# Mutations in a nanobody designed against a DUF3572 family protein

The binder, a nanobody, covered a largely helical surface of a DUF3572 family protein from Devosiaceae. This surface mixed charged side chains with nonpolar ones and included a short loop.

Target sequence: MRRPMRVKLSLMCERNETLVLADAGIDYLASDPGELSLFLGATGYDVQGFRDALGSEELARAVLDYFASNEPVLLAMCANRGISVARFMGCWHANNRTM

Starting nanobody sequence: EVQLVESGGGLVQTGDSLRLSCAASGSLEDIFGMAWFRQAPGKQRELVARVYSNGRQFYADFAKVRFTISRDTAKQTVYLQMSSLRPEDTAVYYCAVHLLFETYWGQGTQVTVSS

Co-folded model of the target and the binder:
Amino acid sequence: MRRPMRVKLSLMCERNETLVLADAGIDYLASDPGELSLFLGATGYDVQGFRDALGSEELARAVLDYFASNEPVLLAMCANRGISVARFMGCWHANNRTM
Amino acid sequence: EVQLVESGGGLVQTGDSLRLSCAASGSLEDIFGMAWFRQAPGKQRELVARVYSNGRQFYADFAKVRFTISRDTAKQTVYLQMSSLRPEDTAVYYCAVHLLFETYWGQGTQVTVSS
Repeated sequence: MRRPMRVKLSLMCERNETLVLADAGIDYLASDPGELSLFLGATGYDVQGFRDALGSEELARAVLDYFASNEPVLLAMCANRGISVARFMGCWHANNRTM
Repeated sequence: EVQLVESGGGLVQTGDSLRLSCAASGSLEDIFGMAWFRQAPGKQRELVARVYSNGRQFYADFAKVRFTISRDTAKQTVYLQMSSLRPEDTAVYYCAVHLLFETYWGQGTQVTVSS
């Protein structure tokens, strides 16, 4: 007898998980002037806009997109912050699958 | 230059509450955020809670229900109210003050929760 297959219903990364991963990325960016400058250039934020957006879901998604699109930086941040690359990319993929 | 002094740690029993304090002094004009981190023996330092300069707060999943971060701007002090403490909360708790590109750390305060 074969066991029934469970269908996973969630196709999205949980909101708090997105915020948790983004916070680690923000902390990394805030400690590295060169990388922060590149992030601001890529996203169109200026410094004040970045400060105003801290903790928002909009910024959190932008941060995840930045790291997901920049593998060497993602690997460095994940190693620095003790985050599994698979965990990060899994959340990013879940958030970007739902178009 | 910024100096941080943590206090409020100690030995408590499961179910107890503690309030940690972190008094900051020095050049604090461009604070980006203030946070509490913790580190248990043999583990990496992990964020507990953060309050950004814009007032938004953020909590790790394990802290979301049981812990509250707050800031008294007049006293330049950040607090962590911990309730319903469990043995797994045993760690050294560190205060951090983030300026852009600089992070200042306190020396840490030990919290030990016995069963």

Residues are numbered sequentially along each chain, not by an antibody scheme. All structures and outcomes were computed, and none was checked by experiment.

At the start, the binder's CDR1 lay against target I26, A30, F50, R51 and L54. CDR2 ran from target L19, V20 and D23 to the L54–S56 loop, CDR3 covered target A30, D32, P33 and L36, and the framework reached target N16. Every mutation below was made in the binder, on the running best, which was initially the starting design.

## Mutant 1: Y52->N, F58->Y, F101->L

With Y52->N and F58->Y in CDR2 and F101->L in CDR3, the mutant ranked far worse and was discarded. Y52 had hydrogen-bonded to target D23 and rested on L54 and G55. F58 had covered target L19, V20 and D23, and F101 the stretch from A30 to L36. The mutant could not be placed reliably on the target, so its contacts were unknown and no single mutation could be blamed.

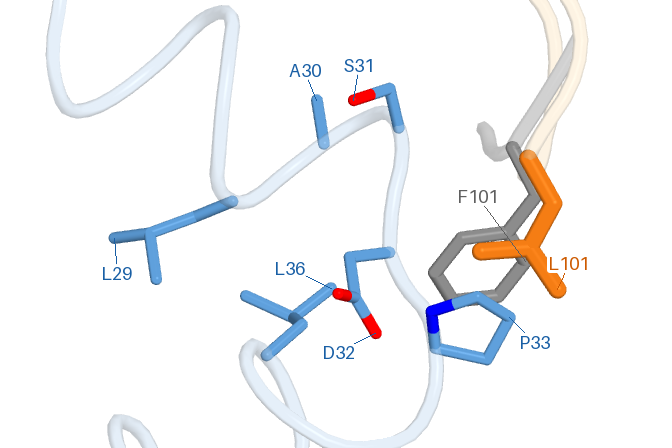
F101->L near target A30, P33 and L36, with the mutant laid onto the earlier pose (old side chain gray, new orange, target blue). Here and below, any dashes link polar atoms that lie close in one sampled model; the text follows the consensus of the predictions, so the two can differ.

## Mutant 2: I31->A, H98->L, T103->K

Combining I31->A in CDR1 with H98->L and T103->K in CDR3 made the modelled interaction much stronger. H98 had only grazed target D27, whereas L98 packed against D27 and A30. T103 had made no lasting contact, but K103 lay along target D27 and formed a salt bridge with it. A31 kept the backbone hydrogen bond to target R51, and binder L100 lost its packing. Better coverage of D27 was a plausible cause, although no mutation was tested alone. This became the running best.

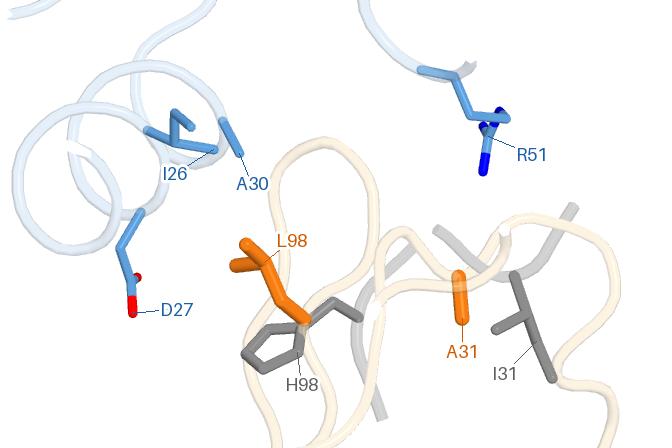
H98->L and I31->A with target D27, A30 and R51.

## Mutant 3: F32->L

The single CDR1 mutation F32->L ranked better and was carried forward. The phenylalanine had touched target A30, F50, R51 and L54, while leucine kept only R51 and L54. However, binder L100 and F101 now packed on target A30, and F101 also on D32. The smaller side chain may have let CDR3 settle closer.

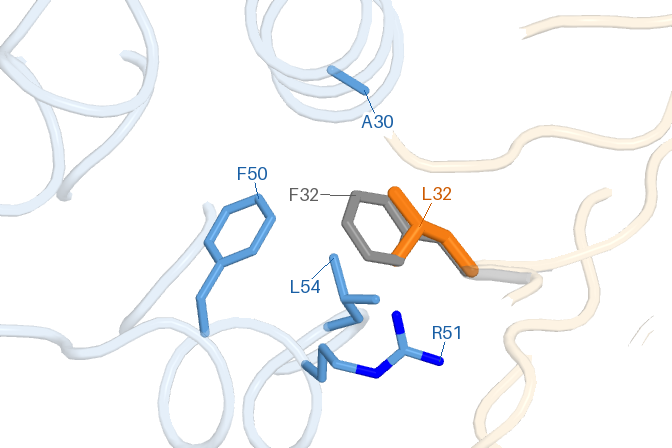
F32->L with target A30, F50, R51 and L54.

## Mutant 4: Y59->N, L98->Q, F101->S

Y59->N in CDR2, with L98->Q and F101->S in CDR3, left the ranking about level, and the running best stayed. N59 gained a backbone hydrogen bond to target N16. Q98 preserved the packing on target D27 and A30 and added a hydrogen bond to S31. S101 kept its backbone bond to target A30 but gave up the ring's packing, including P33 and L36. Polar gains may have offset the lost nonpolar contact.

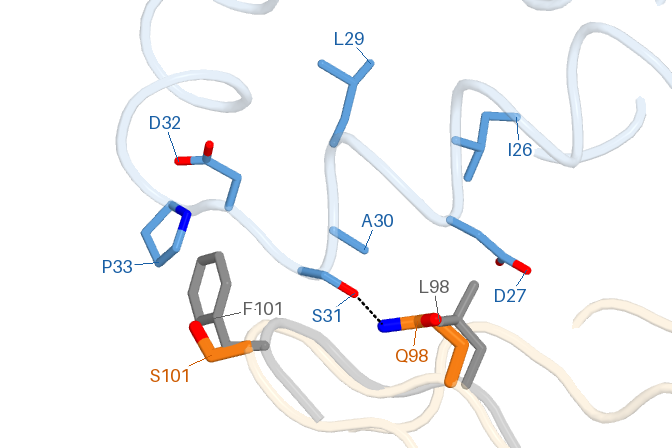
F101->S and L98->Q with target D27, A30, S31 and P33.

## Mutant 5: Y52->L, L99->S, L100->Y

After Y52->L, L99->S and L100->Y, the modelled interaction was much weaker, and the mutant was dropped. L52 still touched target L54 but lost G55 and, lacking a hydroxyl, the hydrogen bond to D23. In CDR3, Y100 contacted target V47 and R51 instead of A30, while position 99 remained marginal. Binder F101 and K103 also lost some packing, so either loop could have been responsible.

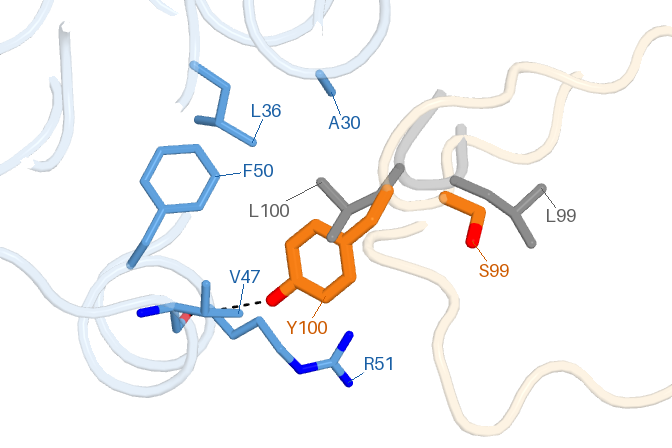
L100->Y and L99->S with target A30, V47 and R51.

## Mutant 6: Y52->R, Y59->F, L99->Y

The mutant carrying Y52->R, Y59->F and L99->Y ranked far worse and was not kept. It yielded no dependable pose. Y59 and L99 had scarcely met the target, which made Y52 the likeliest source of the loss. Arginine could in principle pair with target D23, but it would have sat near binder R50, which already did so.

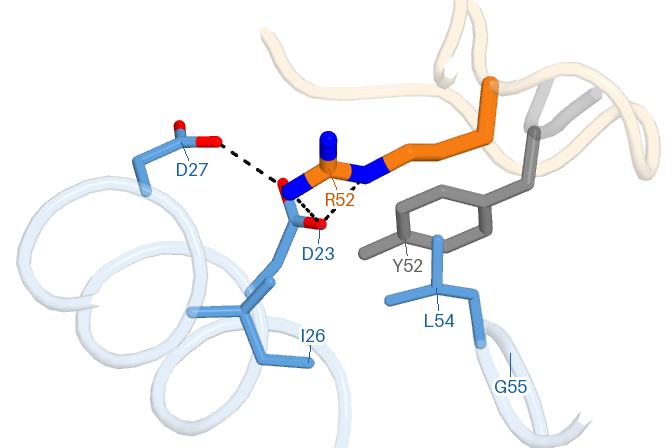
Y52->R with target D23, L54 and G55.

## Mutant 7: Y52->F, L99->M, F101->W

Y52->F, L99->M and F101->W together weakened the modelled interaction, leaving the running best in place. F52 retained the packing on target L54 and G55 but could not hydrogen-bond to D23. W101 held target P33, L36 and the backbone bond to A30, but no longer packed on A30 or D32. M99 stayed peripheral, and binder Q44, L47 and K103 lost packing. The result suggested a role for the tyrosine hydroxyl without isolating it.

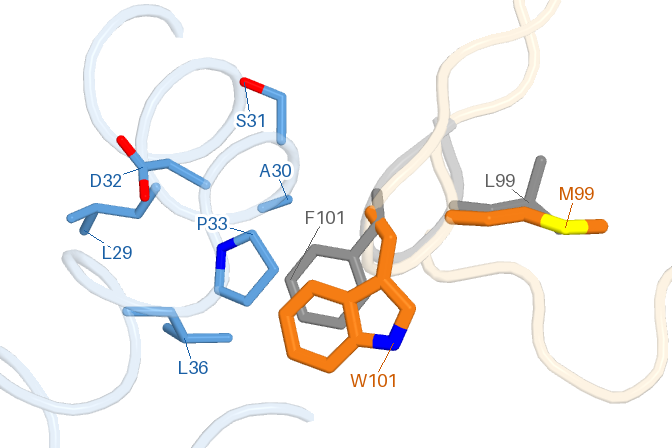
F101->W and L99->M with target A30, D32, P33 and L36.

## Mutant 8: S53->V, F58->L, E102->G

With S53->V and F58->L in CDR2 and E102->G in CDR3, the design ranked better and became the running best. V53 packed against target R51, where serine had made no stable contact. L58 covered target L19, V20 and D23, as phenylalanine had. G102 formed a backbone-to-backbone hydrogen bond with target A30 and removed a negative charge near an acidic surface. Binder Y59 gained a backbone bond to target N16, and binder L32 traded target R51 for F50. The gain could not be assigned to one mutation.

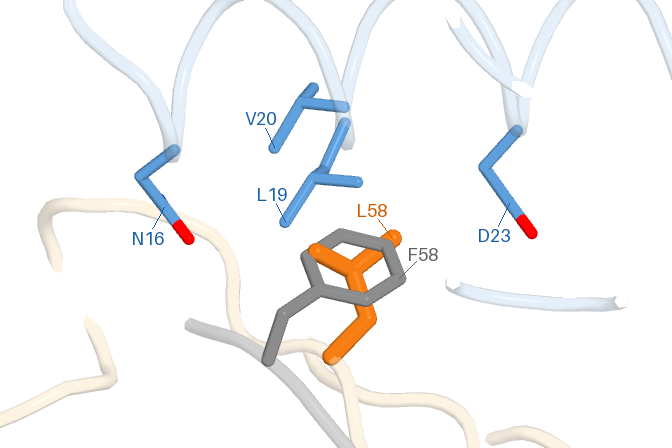
F58->L with target L19, V20 and D23.

## Mutant 9: L58->K

L58->K alone made the modelled interaction much weaker and was rejected. Lysine still touched target L19 and D23, but lost V20 and formed no salt bridge with D23. The bond from binder Y59 to target N16 also disappeared, as did the packing of binder F101 on target L36. A charged group probably fitted poorly over the nonpolar L19 and V20.

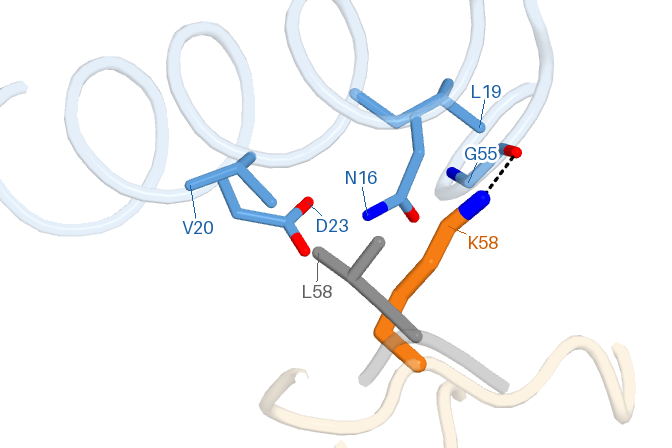
L58->K with target L19, V20 and D23.

## Mutant 10: Y59->F

Y59->F made no appreciable difference to the ranking and was not adopted. This CDR2 residue bonded to target N16 through its backbone both before and after, so the hydroxyl appeared dispensable.

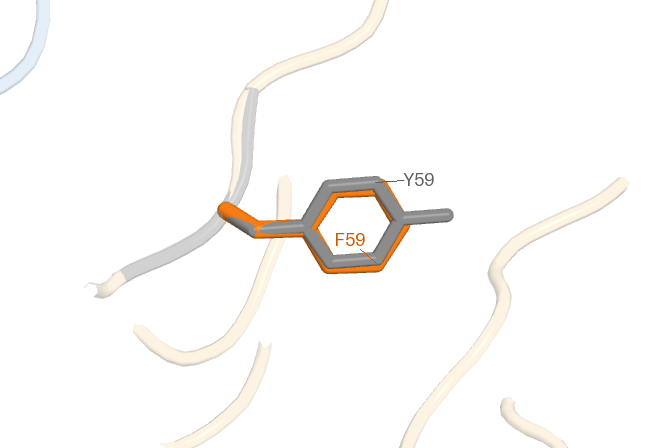
Y59->F, with no target residue close enough to be drawn.

## Mutant 11: L100->F

With L100->F in CDR3, the modelled interaction held steady, and leucine was retained. Phenylalanine kept the contacts with target L36 and V47 and extended to F50. This nonpolar patch seemed to accommodate a larger side chain without rewarding it.

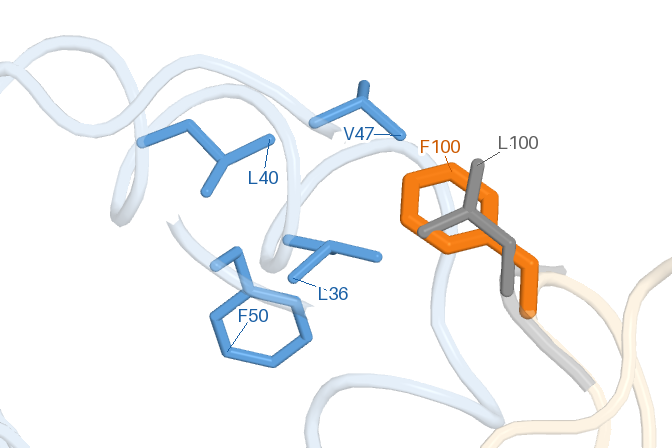
L100->F with target L36, V47 and F50.

## Mutant 12: N54->G, L58->R, L98->Y

The combination of N54->G, L58->R and L98->Y ranked far worse and was set aside. Glycine lost the hydrogen bonds from N54 to the backbone of target R51, D52 and L54, and Y98 lost hold of target D27 and A30. R58 left target V20, bonded to the G55 backbone and formed a salt bridge with D23, while binder R50 lost its own bridge to D23. The new ion pair thus appeared only to replace an existing one, amid several losses.

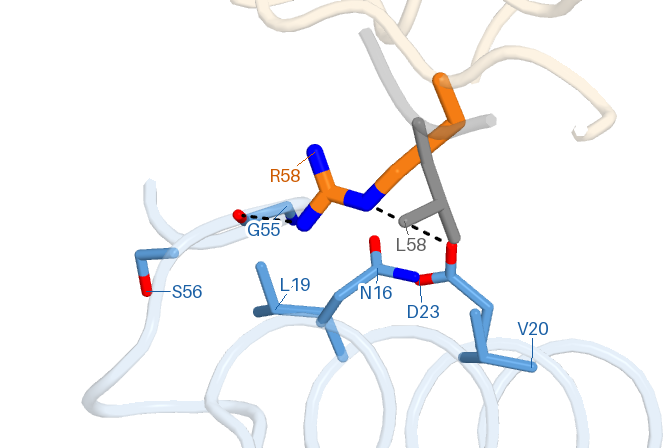
L58->R with target L19, V20, D23 and G55.

## Mutant 13: E29->D, D30->G, A31->L

The CDR1 mutations E29->D, D30->G and A31->L ranked about the same as the running best, which was kept. E29 and D30 had only brushed target R51, and their replacements added no contact. L31 preserved the backbone hydrogen bond to R51, as isoleucine and alanine had, suggesting little dependence on the side chain.

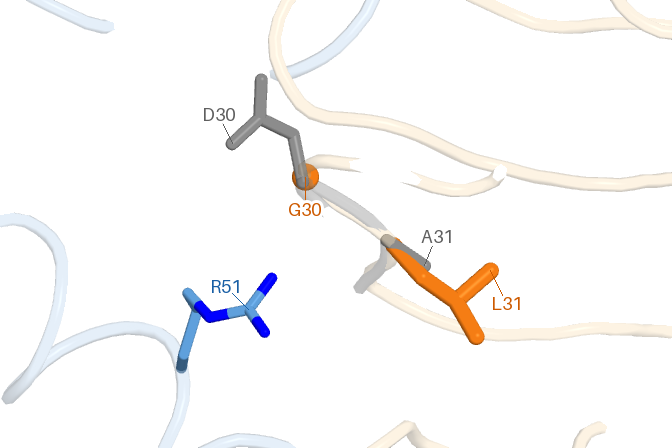
A31->L and D30->G with target R51.

## Mutant 14: A31->L, L98->P, L99->G

A31->L, L98->P and L99->G left the modelled interaction essentially unchanged and were not carried forward. This time L31 packed on target F50 and R51 instead of making the backbone bond, and binder L32 shifted from target F50 to I26 and D27. P98 kept target A30 but lost D27, and G99 remained at the margin. The rearranged contacts apparently balanced out.

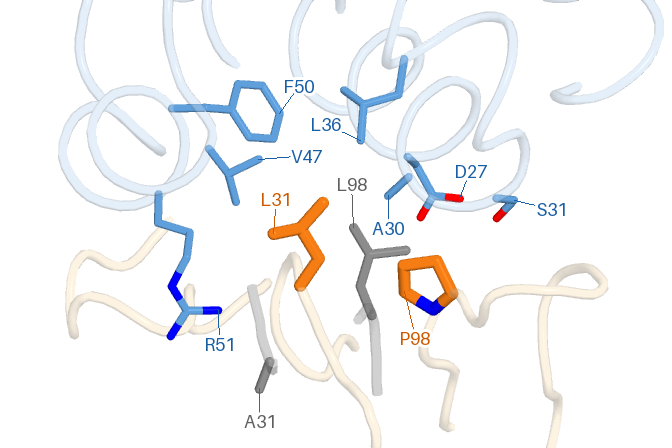
L98->P and A31->L with target D27, A30, F50 and R51.

## Mutant 15: Y52->S, Y59->R, F101->R

Introducing Y52->S, Y59->R and F101->R gave a mutant that ranked worse, so it was discarded. Serine, although it has a hydroxyl, was presumably too short to reach target D23, and it hardly touched L54. R101 lost the packing on target P33 and L36, while R59 kept the backbone bond to N16. Since mutant 4 had tolerated losing the F101 ring, position 52 was the stronger suspect, though the new charges may have contributed.

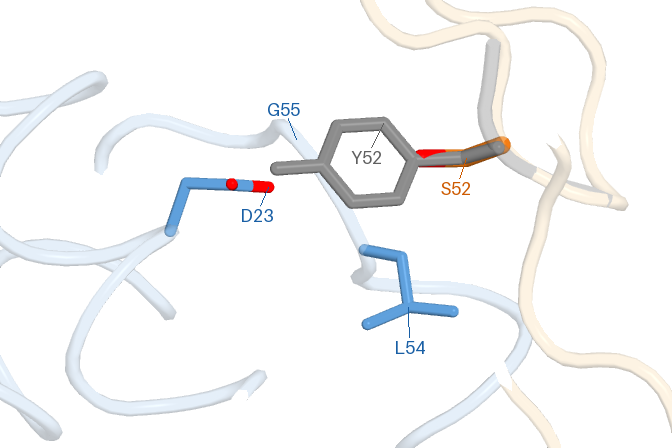
Y52->S with target D23, L54 and G55.

## Mutant 16: G102->A

The ranking hardly moved with G102->A, and glycine stayed. Alanine lost the backbone hydrogen bond to target A30, but neighbouring binder F101 took it over. CDR3 seemed able to make this bond from either position.

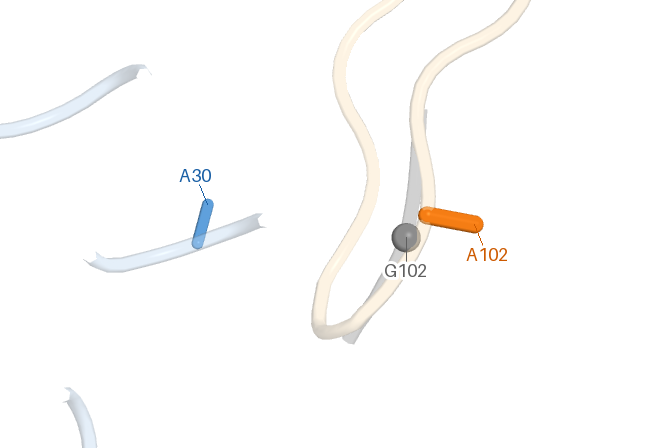
G102->A with target A30.

## Mutant 17: E29->S, A31->L, K103->S

E29->S, A31->L and K103->S produced a modelled interaction of similar strength, and the running best stood. S29 made no lasting contact, and L31 kept the backbone bond to target R51. S103 lost both the packing and the salt bridge with target D27. The contacts did not clearly explain why this cost so little, but the bridge appeared nonessential in this background.

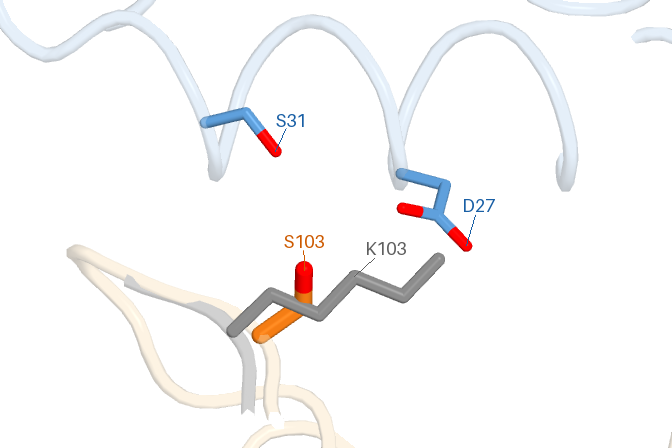
K103->S with target D27 and S31.

## Mutant 18: G102->L

G102->L ranked level with the running best and was not kept. As with alanine, the backbone bond to target A30 passed to binder F101. Leucine itself only skimmed A30, which probably explained why its bulk mattered little.

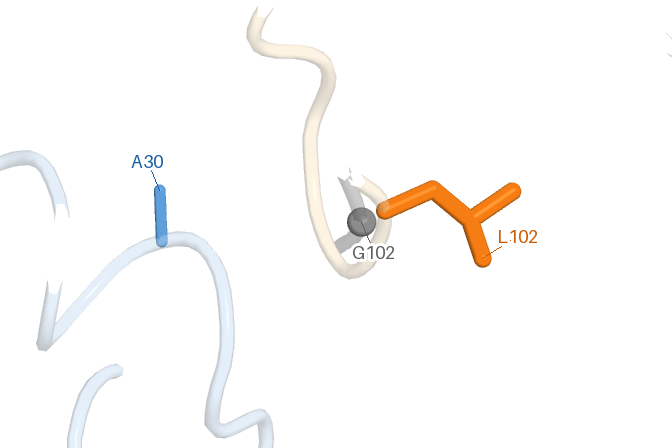
G102->L with target A30.

## The final design

Mutant 8 was the best overall. It carried I31->A, F32->L, S53->V, F58->L, H98->L, E102->G and T103->K, ranked far better than the start, and had a confidently predicted interface.

Final sequence: EVQLVESGGGLVQTGDSLRLSCAASGSLEDALGMAWFRQAPGKQRELVARVYVNGRQLYADFAKVRFTISRDTAKQTVYLQMSSLRPEDTAVYYCAVLLLFGKYWGQGTQVTVSS

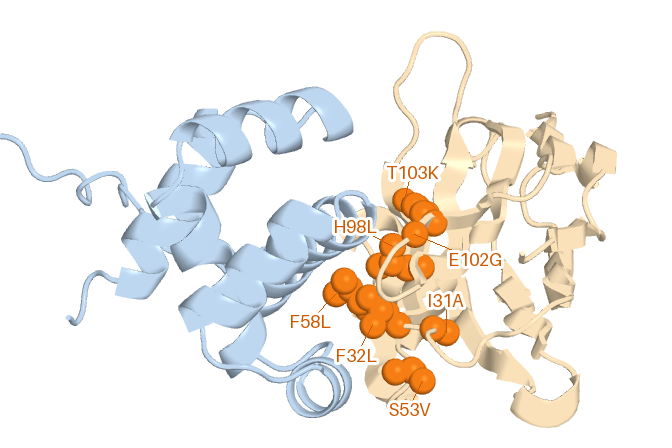
The final complex, with the target pale blue, the binder pale orange and side chains differing from the start as orange spheres.

## What the predictions favored on this target

CDR2 appeared to carry the most demanding contacts. The predictions favored binder Y52, whose ring covered target L54 and G55 while its hydroxyl reached D23. Every mutant that replaced it ranked worse, although each had other mutations. Position 58 needed a nonpolar side chain, such as leucine, over target L19 and V20. The best design also kept binder R50 paired with target D23 and D27, and binder N54 and R56 bonded to the backbone around target D52 and L54, though none of these was tested alone.

In CDR1, leucine was favored over phenylalanine at position 32, beside target F50 and L54. CDR3 supplied a backbone hydrogen bond to target A30 and nonpolar cover from L98, L100 and F101, but accepted several substitutions. Binder positions 29–31, 59, 102 and 103 were also tolerant.

The changes to avoid were replacing Y52 and placing a positive charge at position 58, despite the nearby target D23. Extra bulk at positions 100 and 102 brought no predicted benefit.